The target is a redoxin domain-containing protein from Opitutaceae.

Target sequence: MHRLILILALFGGSRSFANQPPLPTGKDLDGQIVAPFNPSSEIRAVVLFFTAPDCPIANRYAPAIQRLAREFEEHHIQSWLVYADDLADADAIRKHRSDFDFELPAVIDRSFGIADYVQADVTPEAIVIVFSEESRAPTVVYRGRIDDQYQDFGKYRPVATQHDLRDLLEQIAAGNVPRLTTTKAIGCYIPRPLLR

Starting nanobody binder, numbered sequentially along the chain: QVQLVESGGGLVQAGGSLRLSCAASGITDLLRTMGWYRQAPGKERELVAGIRVALGYAYYADSVKGRFTISRDNAKNTVYLQMNSLKPEDTAVYYCAARSFRPPEYNYWGQGTQVTVSS

All structures and effects on binding described here are computed, not measured.

Candidate 1 changes the binder's arginine 52 to tyrosine (CDR2) and arginine 99 to leucine (CDR3). Arg52 forms salt bridges with target Asp54 and Asp85, and Arg99 rests against target Leu194. The edits are predicted to make binding much weaker. No reliable pose emerges, possibly because both remove positive charge near an acidic surface.

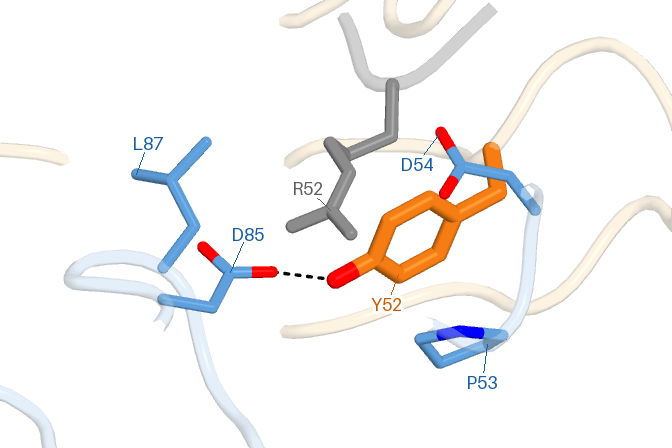
Arginine 52 to tyrosine, with the old side chain gray, the new one orange, and target Pro53, Asp54, Asp85 and Leu87 blue. These views use one predicted model apiece and draw its polar contacts as dashes; only those that persist from model to model count as bonds in the text.

Candidate 2 changes arginine 52 to glutamine, leucine 55 to isoleucine and tyrosine 59 to aspartate, all in CDR2. Besides Arg52's salt bridges, these positions supply Leu55's contact with target Pro53 and Asp54, and Tyr59's with target Leu87. The predicted complex is far looser than with the current lead, still the starting design. The pose is again uncertain, and aspartate may be a poor partner for a leucine flanked by acids.

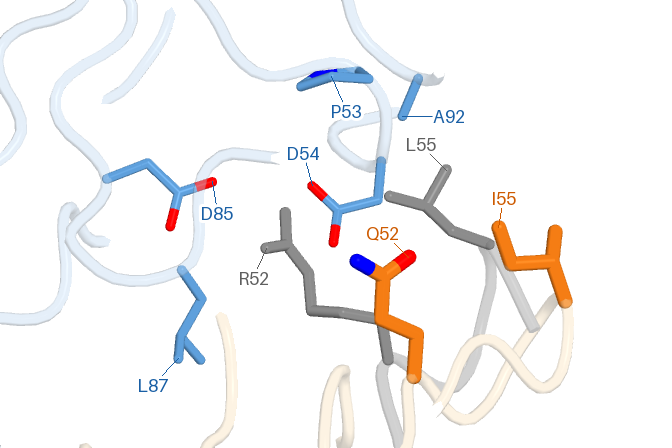
Arginine 52 to glutamine and leucine 55 to isoleucine, overlaid on the earlier pose near target Pro53, Asp54 and Asp85.

Candidate 3 changes arginine 52 to asparagine, at the same acidic site, and proline 103 to alanine, where CDR3 meets target Phe153. Their predicted effect is to strengthen binding, and both are carried forward. Asn52 hydrogen-bonds to target Asp54, while Ala103 grazes target Tyr189. The pose shifts, and binder Arg32 gives up its salt bridge to target Asp85 but gains a hydrogen bond to the Tyr189 backbone. This reseating may explain the gain.

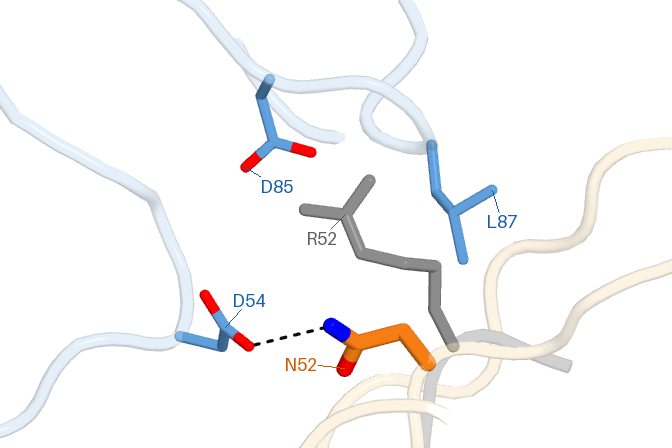
Arginine 52 to asparagine, beside target Asp54, Asp85 and Leu87.

Candidate 4 changes tyrosine 57 to arginine and tyrosine 59 to glycine. Both CDR2 rings touch target Leu87, and Tyr57 also reaches Ala88 and Ala92. After these edits, the predicted affinity is lower. Arg57 forms a salt bridge with target Asp85, but Gly59 hardly reaches Leu87, and binder Thr33 loses it. The new charge pair apparently cannot repay the lost packing.

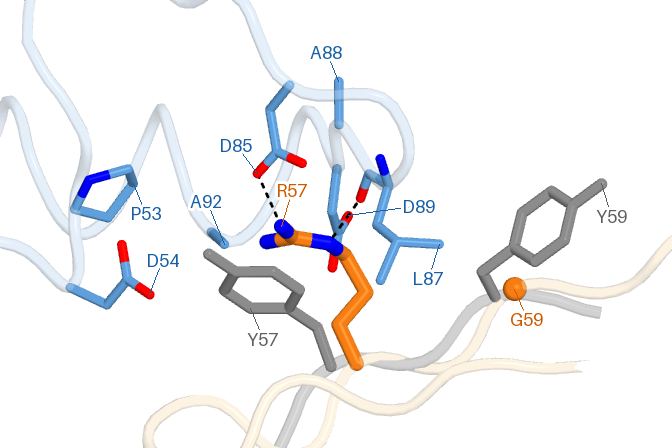
Tyrosine 57 to arginine and tyrosine 59 to glycine, near target Asp85, Leu87 and Ala92.

Candidate 5 changes phenylalanine 101 to tyrosine and arginine 102 to isoleucine in CDR3. Phe101 sits among target Asp54, Pro56, Phe153 and Cys188 and pairs backbones with Tyr189, while Arg102 touches target Phe153 and forms a salt bridge with Asp152. The edits make predicted binding stronger and join the current lead. Tyr101 keeps the ring's contacts and adds hydrogen bonds to Asp54, plausibly offsetting the lost salt bridge. Ile102 stays against Phe153.

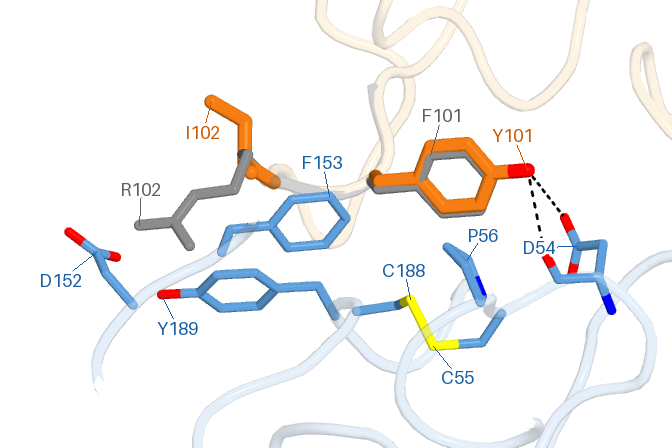
Phenylalanine 101 to tyrosine and arginine 102 to isoleucine, among target Asp54, Pro56, Asp152 and Phe153.

Candidate 6 changes asparagine 52 to threonine and alanine 103 to methionine. Asn52 hydrogen-bonds to target Asp54, and Ala103 grazes target Tyr189. The complex is predicted to be much looser than with the current lead. No dependable pose is found. Threonine may miss the hydrogen bond, or methionine may crowd the loop.

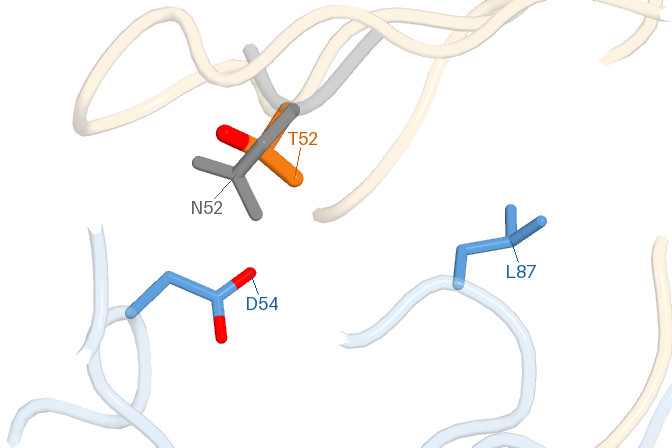
Asparagine 52 to threonine, beside target Asp54 and Leu87.

Candidate 7 changes leucine 55 to histidine and isoleucine 102 to valine. Leu55 lies against target Pro53 and Asp54, and Ile102 against target Phe153. The computed effect is to weaken binding greatly. Val102 still touches Phe153, but His55 makes no lasting contact and binder Tyr57 loses target Pro53 and Leu87, suggesting that leucine helps seat CDR2.

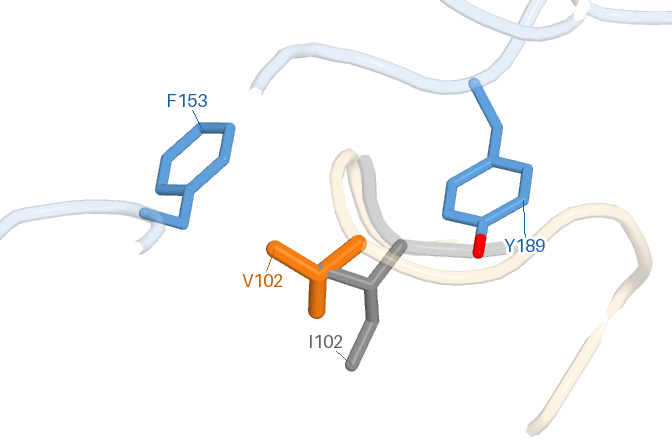
Isoleucine 102 to valine, beside target Phe153 and Tyr189.

Candidate 8 changes isoleucine 102 to glutamine, proline 104 to arginine and tyrosine 106 to phenylalanine. Ile102 touches target Phe153, Pro104 rests on target Tyr189 and pairs backbones with Arg192, and Tyr106 skims target Asp86 and Leu87. Afterwards the predicted affinity is higher, and all three edits are kept. Arg104 preserves proline's contacts and adds a salt bridge to target Asp121, while Phe106 settles on Leu87. These gains probably outweigh Gln102's faint contact and the loss of a hydrogen bond from binder Tyr101 to target Asp54.

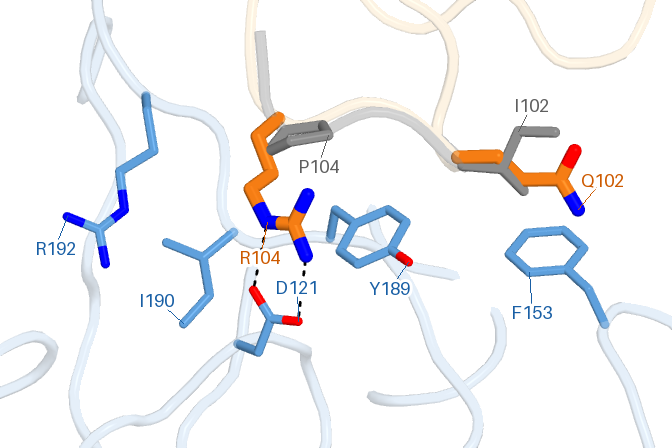
Proline 104 to arginine and isoleucine 102 to glutamine, near target Asp121, Phe153, Tyr189 and Arg192.

Candidate 9 changes asparagine 52 to arginine, arginine 99 to asparagine and alanine 103 to leucine. Asn52 engages target Asp54 and Ala103 grazes target Tyr189. Arg99 now forms a salt bridge with target Asp86, touches Pro191 and hydrogen-bonds to the Arg192 backbone. The edits make modelled binding far weaker. Arg52 regains its salt bridges, but Asn99 holds nothing steadily, Leu103 adds little and the pose shifts. Losing Arg99 is a likely cause.

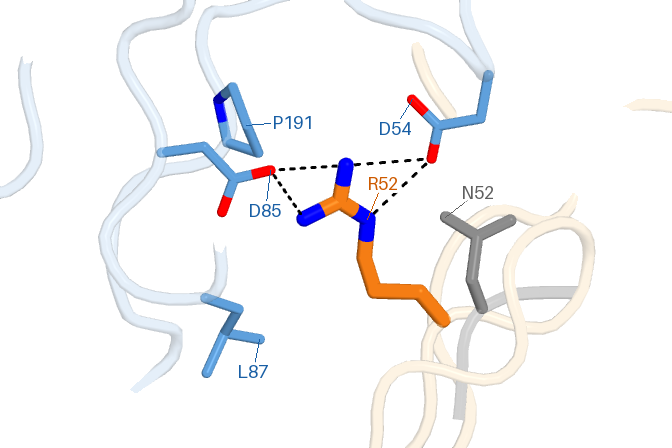
Asparagine 52 to arginine, beside target Asp54, Asp85 and Pro191.

Candidate 10 changes arginine 99 to glycine, alanine 103 to valine and arginine 104 to lysine. The arginines pair with target Asp86 and Asp121, respectively, and Ala103 skims target Tyr189. The predicted complex is far looser than with the current lead. Gly99 has no stable contact, Val103 still only skims, and Lys104 retains just Tyr189. Framework Tyr37 and Trp109 also lose target Leu194, suggesting that the disruption spreads beyond CDR3.

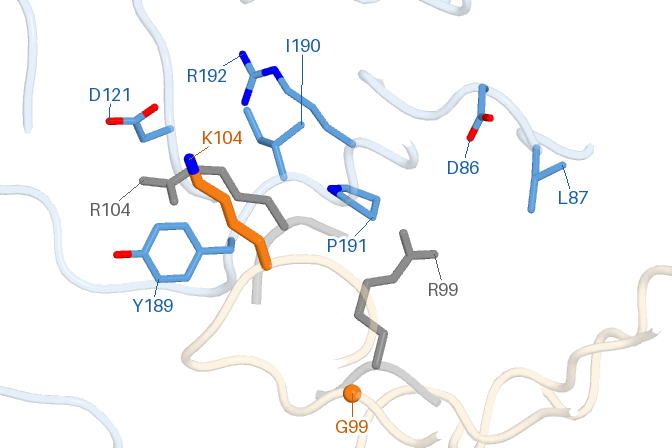
Arginine 104 to lysine and arginine 99 to glycine, near target Asp86, Asp121 and Arg192.

Candidate 11 changes tyrosine 101 to arginine and arginine 104 to asparagine. Tyr101 nestles among target Asp54, Pro56, Phe153 and Cys188, while Arg104 engages target Asp121, Tyr189 and Arg192. Their predicted effect is to weaken binding sharply. No credible pose remains. Arginine probably cannot replace the ring in that largely nonpolar site, and asparagine cannot form the salt bridge.

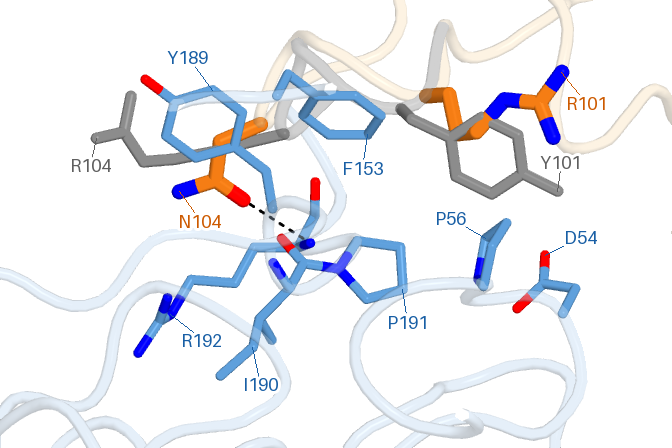
Tyrosine 101 to arginine and arginine 104 to asparagine, near target Asp54, Phe153, Tyr189 and Arg192.

Candidate 12 changes tyrosine 57 to leucine and alanine 103 to serine. Tyr57 hydrogen-bonds to target Asp85 and lies against Asp89 and Ala92, while Ala103 brushes target Tyr189. With these edits, the expected affinity is lower. Ser103 behaves much like alanine, but Leu57 only skims target Leu87 and Ala92, so the missing ring and hydroxyl are the likelier cause.

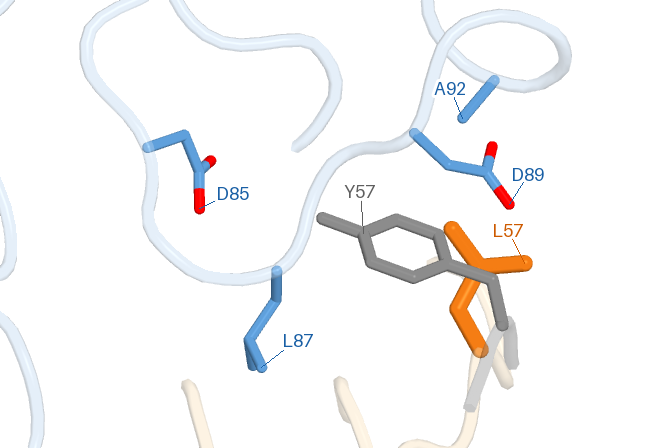
Tyrosine 57 to leucine, beside target Asp85, Leu87, Asp89 and Ala92.

Candidate 13 changes leucine 55 to glutamate and tyrosine 57 to tryptophan. Leu55 covers target Pro53 and Asp54, and Tyr57 engages target Asp85, Asp89 and Ala92. The edits are predicted to make binding weaker. Trp57 packs broadly but lacks the hydrogen bond to Asp85. Glu55 makes only faint contact, perhaps repelled by Asp54.

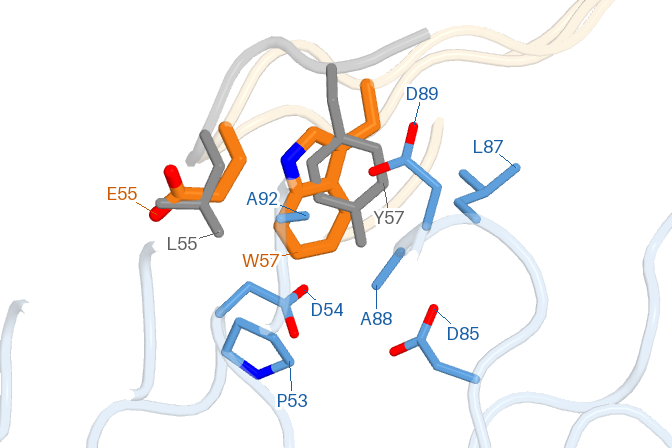
Tyrosine 57 to tryptophan and leucine 55 to glutamate, near target Pro53, Asp54, Asp85 and Ala92.

Candidate 14 changes tyrosine 57 to phenylalanine, glutamine 102 to glycine and phenylalanine 106 to isoleucine. Tyr57 hydrogen-bonds to target Asp85, Gln102 grazes target Phe153 and Tyr189, and Phe106 rests on target Leu87. The modelled complex is much looser than with the current lead. Phe57 has no steady contact, Gly102 only brushes Tyr189, and Ile106 leaves Leu87. Binder Arg99 also loses its salt bridge, so both loops probably contribute.

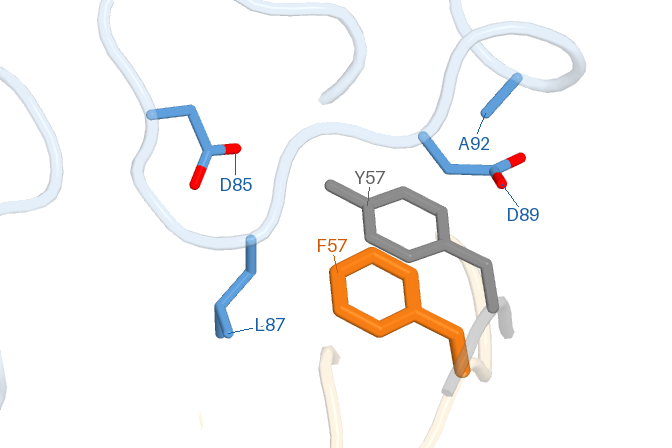
Tyrosine 57 to phenylalanine, beside target Asp85, Asp89 and Ala92.

Candidate 15 changes leucine 30 to methionine (CDR1), arginine 99 to lysine and phenylalanine 106 to tyrosine. The old residues contact, respectively, target Phe153; Asp86, Pro191 and Arg192; and Leu87. The computed effect is to weaken binding greatly. The pose shifts, Met30 loses Phe153, and Tyr106 moves to target Leu194. Lys99 misses Asp86, suggesting that charge alone is insufficient there.

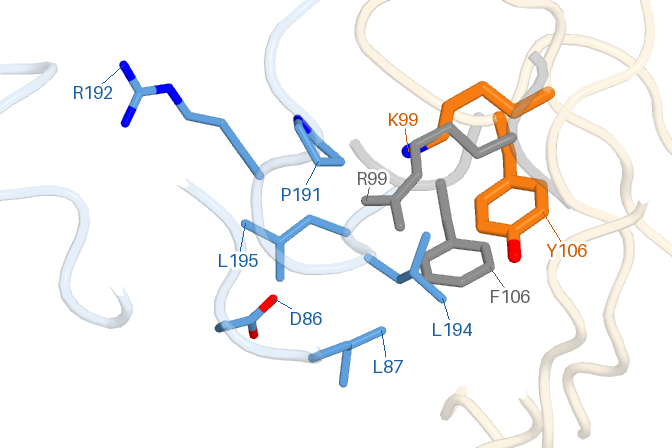
Arginine 99 to lysine and phenylalanine 106 to tyrosine, near target Asp86, Leu87 and Leu194.

Candidate 16 changes asparagine 52 to lysine and arginine 104 to lysine. Asn52 hydrogen-bonds to target Asp54, and Arg104 engages target Asp121, Tyr189 and Arg192. After these edits, the predicted affinity is about the same, and the current lead stands. Lys52 forms salt bridges with target Asp54 and Asp85, and Lys104 preserves arginine's contacts. Lysine at 104 therefore seems an unlikely sole cause of candidate 10's decline.

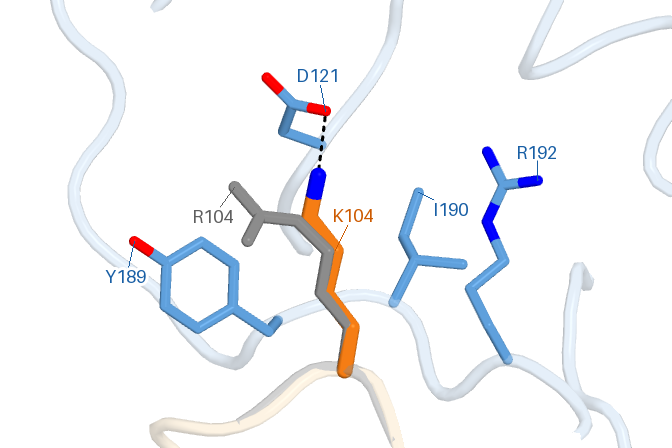
Arginine 104 to lysine, beside target Asp121, Tyr189 and Arg192.

Candidate 17 changes threonine 33 to asparagine (CDR1) and arginine 99 to lysine. Thr33 brushes target Leu87, and Arg99 links target Asp86 to the Arg192 backbone. The edits make predicted binding weaker. The pose shifts, Asn33 has no lasting contact, and Lys99 merely grazes target Leu195 and Arg196. Arginine's branched guanidinium group may bridge partners that lysine cannot.

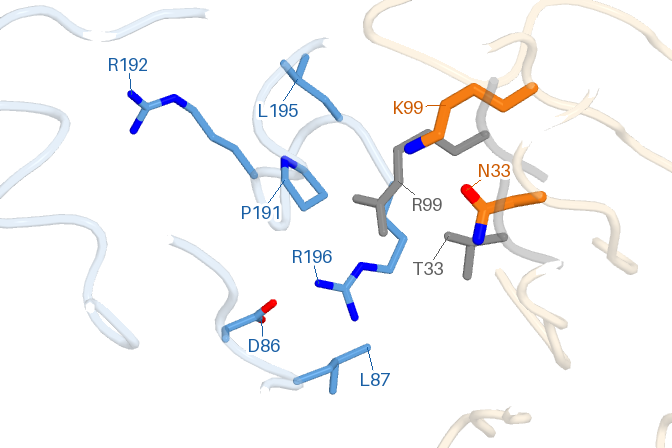
Arginine 99 to lysine and threonine 33 to asparagine, near target Asp86, Leu87, Arg192 and Arg196.

Candidate 8 is the best design overall, with a confidently modelled interface and far stronger predicted binding than the start. It carries Asn52, Tyr101, Gln102, Ala103, Arg104 and Phe106.

Final sequence: QVQLVESGGGLVQAGGSLRLSCAASGITDLLRTMGWYRQAPGKERELVAGINVALGYAYYADSVKGRFTISRDNAKNTVYLQMNSLKPEDTAVYYCAARSYQAREFNYWGQGTQVTVSS

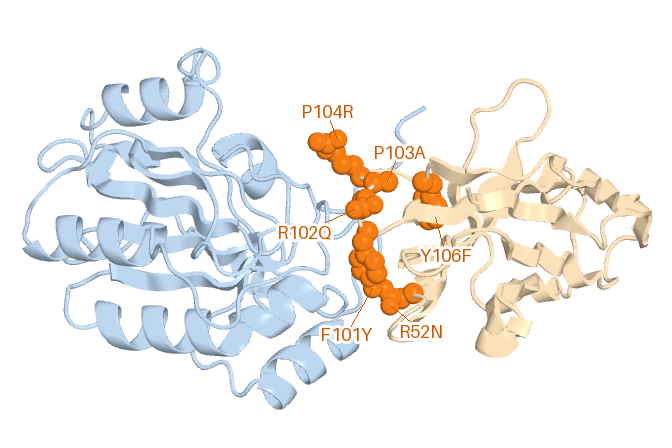
The final complex, with the target pale blue, the binder pale orange and side chains that differ from the start as orange spheres.

Because every candidate combines edits, preferences at single positions remain inferences. The predictions favor a binder that meets the target's aspartates with well-placed cations and hydrogen-bond donors: Arg32 and Asn52 at target Asp54, Tyr57 at Asp85, Arg99 at Asp86, and Arg104 at Asp121. Lysine appears acceptable at 52 and 104 when introduced together.

They also favor nonpolar packing alongside these contacts. Binder Tyr101 fills the site lined by target Pro56, Phe153 and Cys188, and the CDR3 backbone pairs with target Tyr189 and Arg192. Binder Leu30 covers target Phe153, Leu55 covers Pro53, Tyr59 and Phe106 cover Leu87, and framework Tyr37 and Trp109 cover Leu194.

The predictions disfavor replacing the binder's Arg99, even with lysine, or its Tyr57, even with another aromatic residue. They also argue against losing the ring at 101, putting acids at 55 or 59, and enlarging Ala103.